A binder for this site on RelE, an addiction module toxin from Thermodesulfobacteriota, must cover small and nonpolar side chains that lie among lysines, arginine and glutamate, while also meeting the exposed backbone of a strand. The starting design is a 67-residue minibinder that presents an N-terminal loop and two helices. All structures here are predicted, and every outcome is computed from their interfaces rather than measured.

Target sequence: MSQRQLKQSLEYKQKIREYAKNLSKRYRPEIAGVFIKDVGLAQKRISDNNEVGTSVPYIMLGQQVVLRELYFTSGAAKYCIVYDIFDDHLGLVTLWHGTGARAADDLVRLWKR

Starting binder: QRYEFLYNPSSERSDSSFNKFLAAIVESYEKSGGSNSSEENEKVFRKLEELFDEEDREEKEEAEKKA

The two are predicted to dock like this:
Amino acid sequence: MSQRQLKQSLEYKQKIREYAKNLSKRYRPEIAGVFIKDVGLAQKRISDNNEVGTSVPYIMLGQQVVLRELYFTSGAAKYCIVYDIFDDHLGLVTLWHGTGARAADDLVRLWKR
Amino acid sequence: QRYEFLYNPSSERSDSSFNKFLAAIVESYEKSGGSNSSEENEKVFRKLEELFDEEDREEKEEAEKKA
Repeated sequence: MSQRQLKQSLEYKQKIREYAKNLSKRYRPEIAGVFIKDVGLAQKRISDNNEVGTSVPYIMLGQQVVLRELYFTSGAAKYCIVYDIFDDHLGLVTLWHGTGARAADDLVRLWKR
Repeated sequence: QRYEFLYNPSSERSDSSFNKFLAAIVESYEKSGGSNSSEENEKVFRKLEELFDEEDREEKEEAEKKA
């Protein structure tokens, strides 16, 4: 048994930055701090149990891939960490607000059909 | 290899610093019995801002060296 290292995409980190900044501006800085802590807790869940997220098919650069989705709550909002499991690491692909847009031009969630 | 293009991985140093930051926040939260004050939470946000400001500076310096 081995512990996989977490590696973050630039998009994932920028989403954390964006959401924290928006929470601080919309509400208060301490609310952004709570969000950051909740992200840390969610990352720990993934690190402790790599298969905790639900498998969901995506199209990534024209290829179908299966990624993992882990939802967590911070305050009244729900978020989703999208990640993948590699042999030697976990790749944190992006972070989405649960009710917001979840498609990028090069990463599209597949629905049943 | 194709995944790397899509999710644009950050550098190993940046990943290590970011992971250490988040781990420290979680550890502090757990040691306090799951209760952080508003002041502690604000400090978390300010530390995140500093971490990203430093990354912005490093990216600028790297870009200037290649210019």

Each round mutates the binder and compares the result with the baseline, the best design up to that point.

The first round makes Ile25→Glu + Tyr29→Thr + Glu42→Arg + Phe45→Trp. On the target, the first two positions touch Lys37, the third lies against Pro29 near Glu30, and the fourth nestles among Ala20, Lys21, Ser24, Pro29, Ala32 and Ile36. The variant underperforms in silico. Arg42 gains a salt bridge to target Glu30 and Trp45 a hydrogen bond to target Ser24, but Glu25 and Thr29 only graze the lysine, and that lost packing may outweigh the gains.

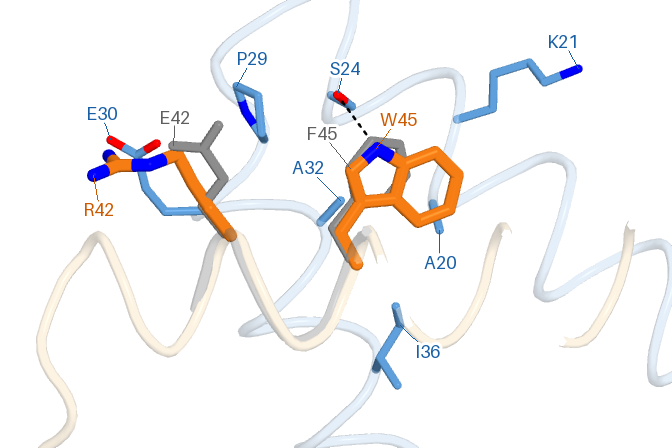
Phe45→Trp + Glu42→Arg near target Ser24, Pro29, Glu30 and Ile36, with old side chains gray, new ones orange and target residues blue. In every panel, a dashed line is a polar contact in that particular model; the text goes by what most predictions agree on, which may be fewer bonds.

Arg2→Val + Leu48→Glu replaces a hydrogen bond donor to target Gln63 and a leucine resting on target Ile36. The pair is expected to hurt severely. No reliable binding arrangement emerges, so new contacts cannot be read, although placing a carboxylate against isoleucine is a plausible cause.

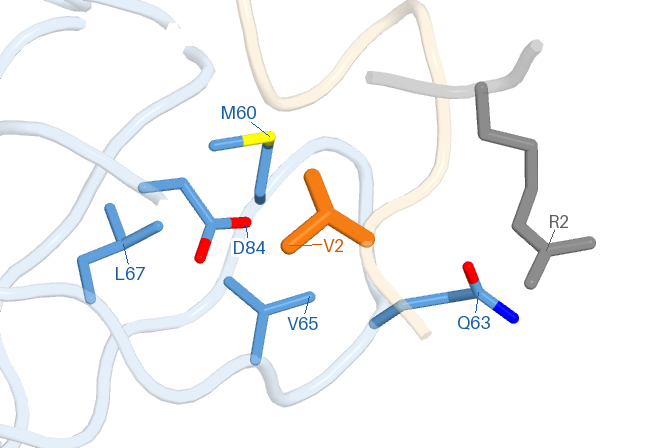
Arg2→Val, laid onto the earlier pose, near target Met60, Gln63 and Val65.

Round three combines Arg2→Val + Phe21→Leu + Asp53→Glu + Glu55→Leu. Besides the arginine's bond, this alters packing on target Ile36 and salt bridges to target Arg17 and Lys13. The score is essentially unchanged. Val2 meets target Met60, while the other three make little or no contact. Since valine is tolerated here, Glu48 probably caused the previous collapse.

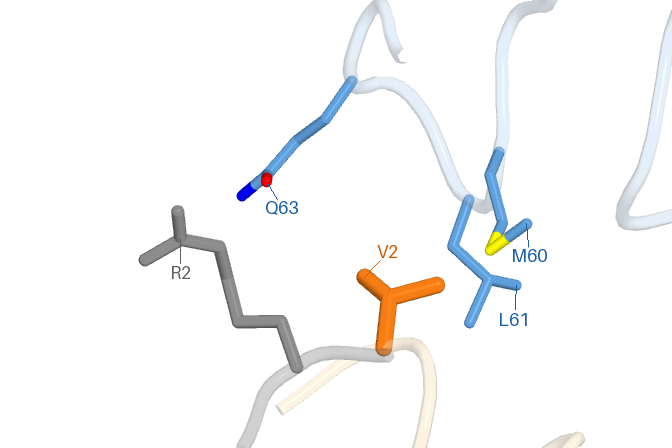
Arg2→Val beside target Met60, Leu61 and Gln63.

In Phe5→Ala + Leu6→Met + Phe21→Ile + Val26→Tyr, the two loop residues originally share target Leu61, while the helical pair cover target Ile36, Gly40 and Leu41. This design is far inferior by the score. Tyr26 reaches target Leu41 and Lys44, but Ala5 and Ile21 lose contact and Met6 leaves its patch, suggesting that the loop has lost a nonpolar foothold.

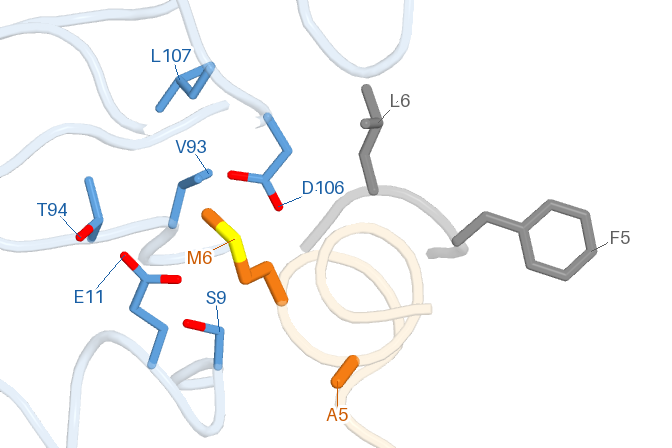
Leu6→Met + Phe5→Ala near target Glu11, Asp106 and Leu107, with the old binder laid onto the new pose.

Tyr7→Phe + Glu42→Ile removes a hydroxyl bonded to target His89 and an acid close to target Glu30. Predicted binding stays level. Phe7 retains the ring's packing on target Phe86, Gly91 and Val93, and Ile42 lies on target Pro29 and Glu30. Neither the hydrogen bond nor the charge repulsion seems decisive.

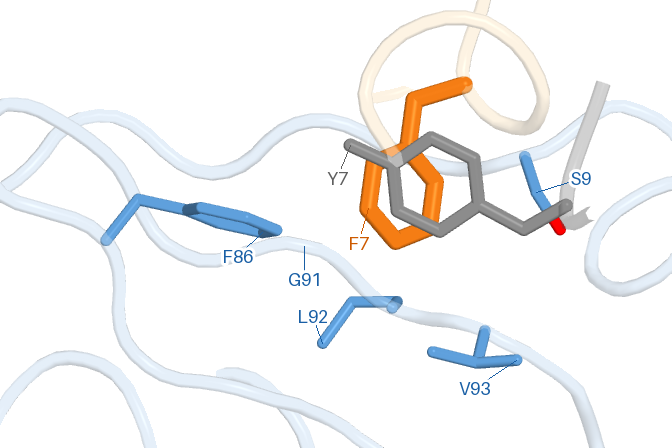
Tyr7→Phe near target Phe86, Gly91 and Val93, with the old binder laid onto the new pose.

Arg2→Lys + Glu42→Val revisits the residues facing target Gln63 and Glu30, and is expected to make little difference. Lys2 forms a salt bridge with target Asp84 and Val42 packs on target Pro29 and Glu30, while binder Asp53 loses its bridge to target Arg17. Both mutated positions appear permissive.

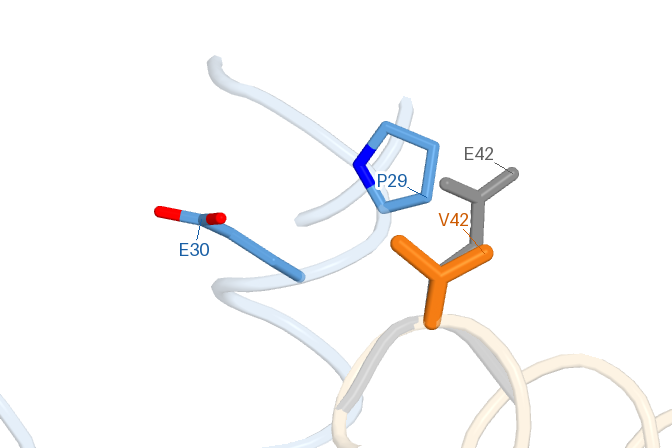
Glu42→Val beside target Pro29 and Glu30.

Round seven introduces Phe21→Met + Tyr29→Phe + Glu42→Leu + Phe52→Gln, at residues that touch, respectively, target Ile36, Lys37 and Leu41, Pro29, and Lys13 and Arg17. It is inferior by the score. Phe29 and Leu42 preserve their packing, Met21 disengages, and Gln52 hydrogen-bonds to the arginine but leaves Lys13. Reduced nonpolar cover may be responsible, though no mutation is isolated.

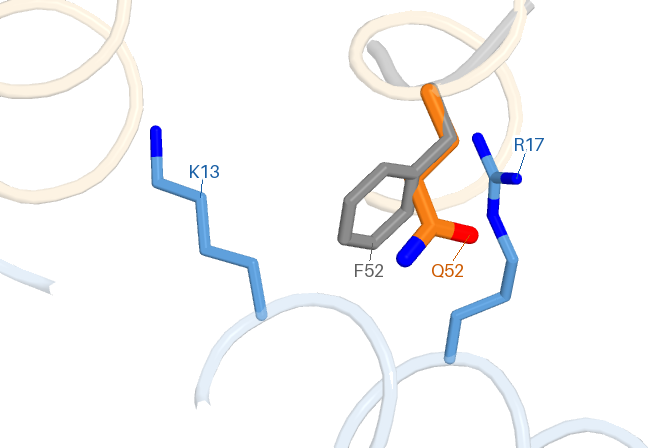
Phe52→Gln beside target Lys13 and Arg17.

Next comes Asp15→Asn + Ile25→Val + Asn41→Leu + Leu48→Phe. On the target, the original residues contact, in order, Lys7, Lys37, the Glu30/Gly33/Val34 patch and Ile36. The combination outperforms in silico and becomes the baseline. Phe48 extends to target Ile16, Arg17 and Ala20, Leu41 gives its patch a nonpolar partner, Asn15 bonds to the backbone of target Gln8, and Val25 keeps its contact. Better burial and the added hydrogen bond could both contribute.

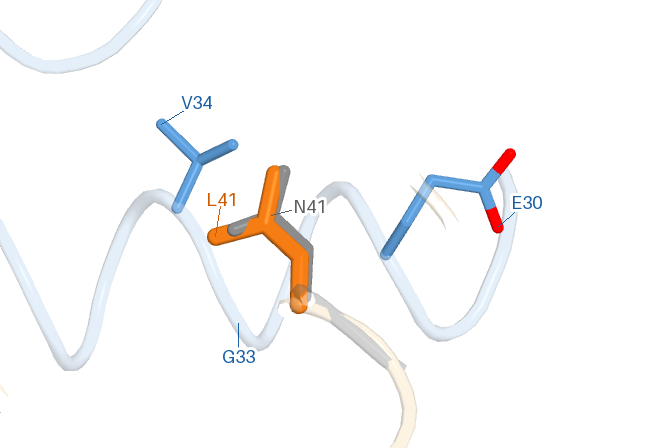
Asn41→Leu against target Glu30, Gly33 and Val34.

Val44→Ile + Phe52→Met changes a residue lying on target Gly33 and Ile36 and the ring spanning target Lys13 and Arg17. The result ties with the baseline. Ile44 keeps both partners and Met52 keeps the arginine, so these similarly hydrophobic replacements appear adequate.

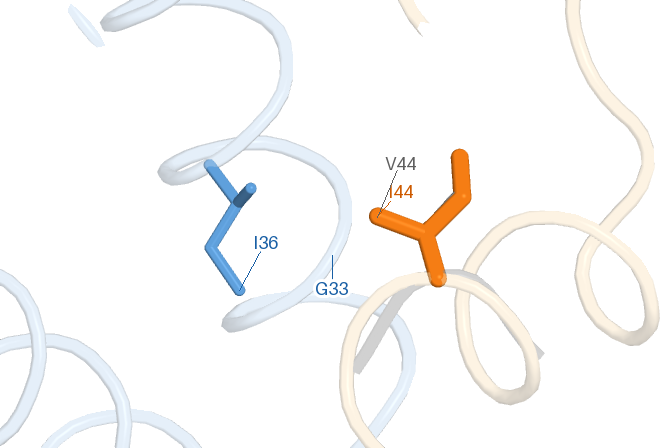
Val44→Ile against target Gly33 and Ile36.

For Tyr7→Lys + Ser14→Gly, the baseline model has the tyrosine on target Met60, Leu61 and Asp106, and the serine bonded to target Lys13. No appreciable change is predicted. Gly14 nearly loses contact, while Lys7 forms a salt bridge with target Asp106 that may offset the missing ring.

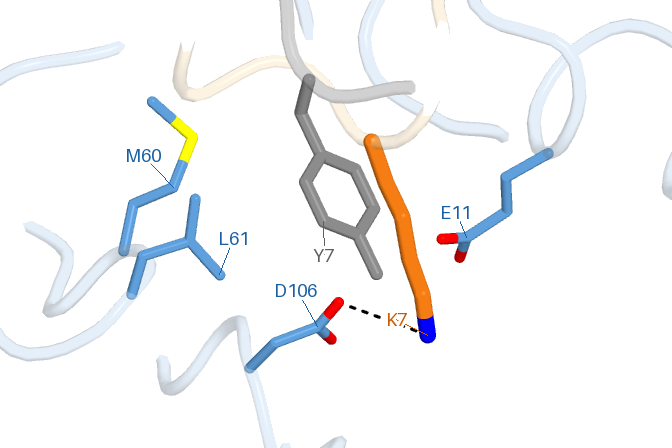
Tyr7→Lys near target Met60, Leu61 and Asp106.

Asn8→Pro + Phe45→Tyr alters a residue whose backbone pairs with target Leu10 and the ring between target Ala20, Pro29 and Ile36. In silico, the variant matches the baseline. Pro8 preserves the backbone bond and Tyr45 keeps the same neighbors, which probably explains the tolerance.

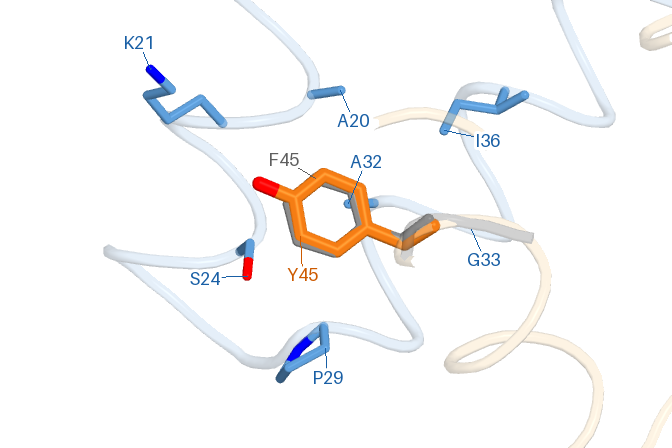
Phe45→Tyr among target Ala20, Ser24, Pro29, Ala32 and Ile36.

Round twelve tests Tyr3→Ala + Ser38→Asn. The tyrosine covers target Met60, Val65 and Phe86 and bonds to target Asp84; the serine touches target Glu30. The score hardly moves. Asn38 keeps its partner, but Ala3 has none, implying that the tyrosine contributes less than its contacts suggest.

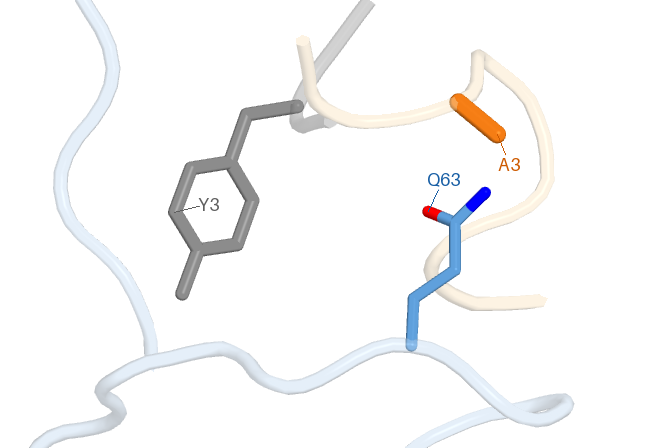
Tyr3→Ala near target Gln63, with the old binder laid onto the new pose.

Tyr7→His + Tyr29→Thr + Phe45→Ile + Arg46→Glu replaces rings on the target's Met60/Leu61, Lys37/Leu41 and Ala20/Pro29/Ile36 patches, along with an arginine against target Pro29. The design underperforms badly in silico. His7 makes only glancing contacts, Thr29 loses target Leu41, Ile45 reaches just target Ala32 and Gly33, and Glu46 detaches. Losing packing in several places at once is the likely cost.

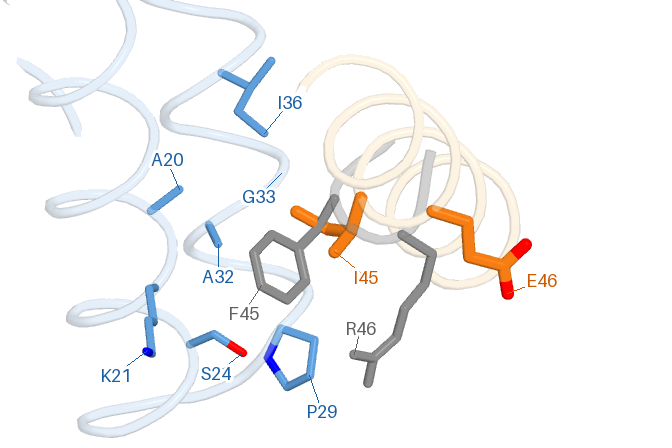
Phe45→Ile + Arg46→Glu near target Ala20, Pro29, Ala32 and Gly33.

With Phe52→Trp + Glu55→Leu, the mutations fall on the ring over target Lys13 and Arg17 and an acid paired with that lysine. They are expected neither to help nor to hurt. Trp52 touches only the arginine and Leu55 makes no stable contact, again suggesting that this salt bridge is dispensable.

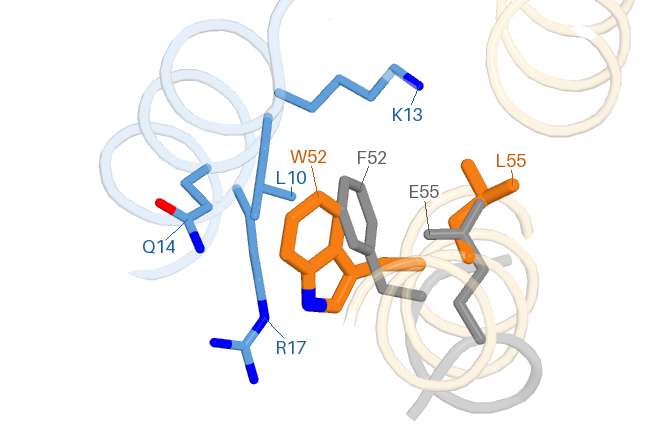
Phe52→Trp + Glu55→Leu near target Lys13 and Arg17.

Phe21→Trp + Val44→Glu changes two residues that share target Ile36, the valine also covering target Gly33. The variant is greatly inferior by the score. Both new side chains lose contact. Because position 21 disengaged without penalty in round three, the stronger suspect is Glu44, a charge facing nonpolar surface, though the bulky tryptophan may contribute.

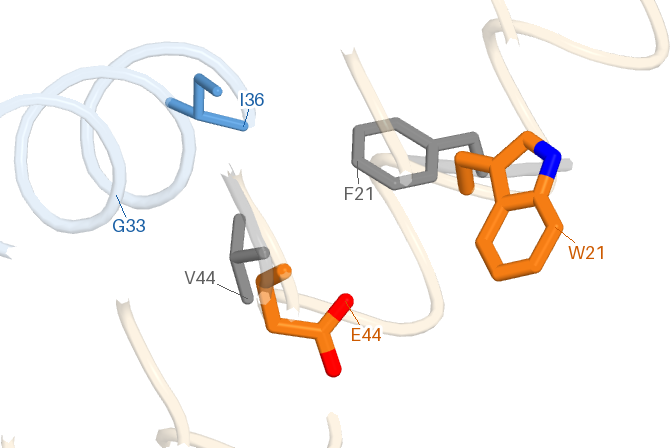
Val44→Glu + Phe21→Trp near target Gly33 and Ile36.

Ser10→Asp + Phe52→Met replaces a serine bonded to the backbone of target Gln8 and the ring over target Lys13 and Arg17. This pair is superior by the score and is carried forward as the baseline. Asp10 keeps the backbone pairing, packs on target Leu10 and forms a salt bridge with target Lys13, while Met52 rests on the arginine. The methionine brought no gain alongside Ile44, so the aspartate is the likelier source.

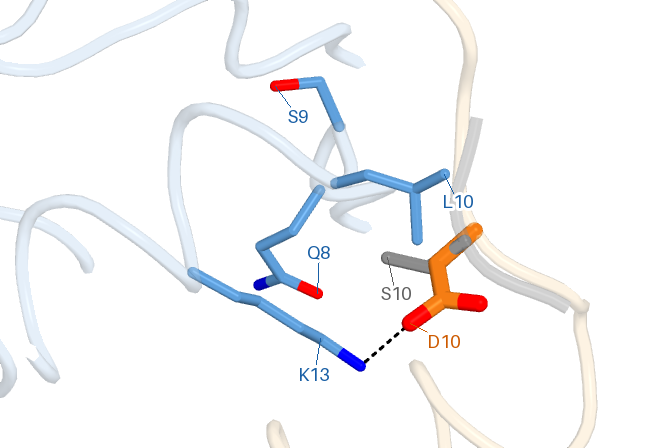
Ser10→Asp beside target Gln8, Ser9, Leu10 and Lys13.

Round seventeen applies Tyr29→His + Glu42→Tyr + Phe45→Leu + Phe48→Tyr. On the target, these positions face Lys37 and Leu41, Pro29, the hollow between Ala20 and Ala32, and Ile16, Arg17 and Ile36. Predicted binding is about the same. Leu45 retains only target Pro29 and Ala32, but the others hold their packing and Tyr48 adds a bond to the backbone of target Arg17. Position 45 can apparently shrink in this setting.

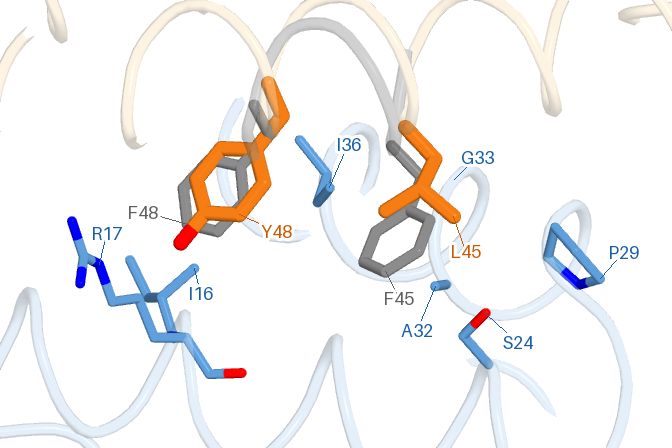
Phe45→Leu + Phe48→Tyr near target Ile16, Arg17, Pro29, Ala32 and Ile36.

Val25→Lys + Leu41→Gly + Glu42→Tyr + Glu49→Arg changes residues on target Lys37, on target Gly33 and Val34, and on target Pro29, plus one without a stable partner. The set is expected to hurt substantially. Lys25 disengages and Gly41 scarcely reaches the surface, while Tyr42 stays on the proline and Arg49 remains free. Likely causes are like charges meeting at target Lys37 and a glycine that removes packing and may loosen the helix.

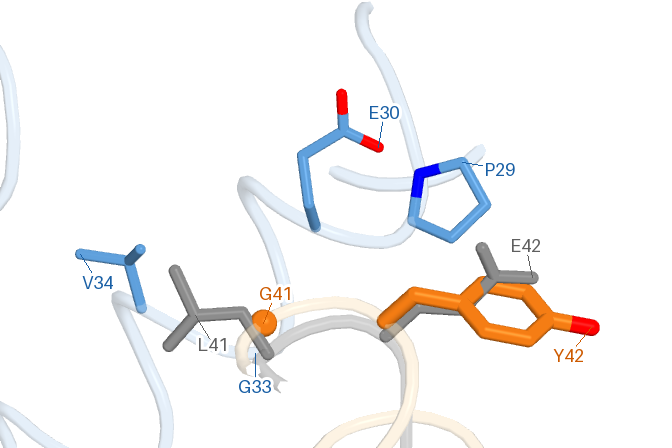
Leu41→Gly + Glu42→Tyr near target Pro29, Glu30, Gly33 and Val34.

The best design overall comes from round sixteen. It carries Ser10→Asp + Asp15→Asn + Ile25→Val + Asn41→Leu + Leu48→Phe + Phe52→Met, outperforms the start in silico and has a confidently predicted interface.

Final binder: QRYEFLYNPDSERSNSSFNKFLAAVVESYEKSGGSNSSEELEKVFRKFEELMDEEDREEKEEAEKKA

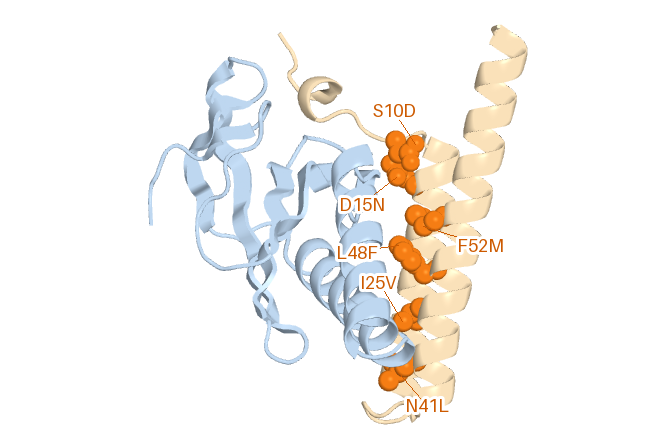
The whole final complex, with the target pale blue, the binder pale orange and side chains that differ from the start as orange spheres.

The predictions favor a binder that covers the target's helical surface around Gly33 and Ile36 with uncharged, mostly nonpolar side chains. In the binder, that means leucine at 41, valine or isoleucine at 44, an aromatic ring at 48, and phenylalanine or tyrosine at 45, where leucine is also tolerated in one combination. A small branched hydrophobe at 25 and a ring at 29 suit the hydrocarbon stem of target Lys37, and a hydrophobic residue at 52 suits that of target Arg17. Binder Phe5 and Leu6 seem worth retaining as well.

Polar groups are favored near the target's strand, with binder Asp10 pairing with target Lys13 and binder Asn15 bonding to the backbone of target Gln8. Binder positions 2, 3, 42 and 55 allow more freedom. The choices to avoid, each seen only alongside other mutations, are a charge at 25, 44 or 48, glycine at 41, threonine at 29, and the removal of several packing side chains at once.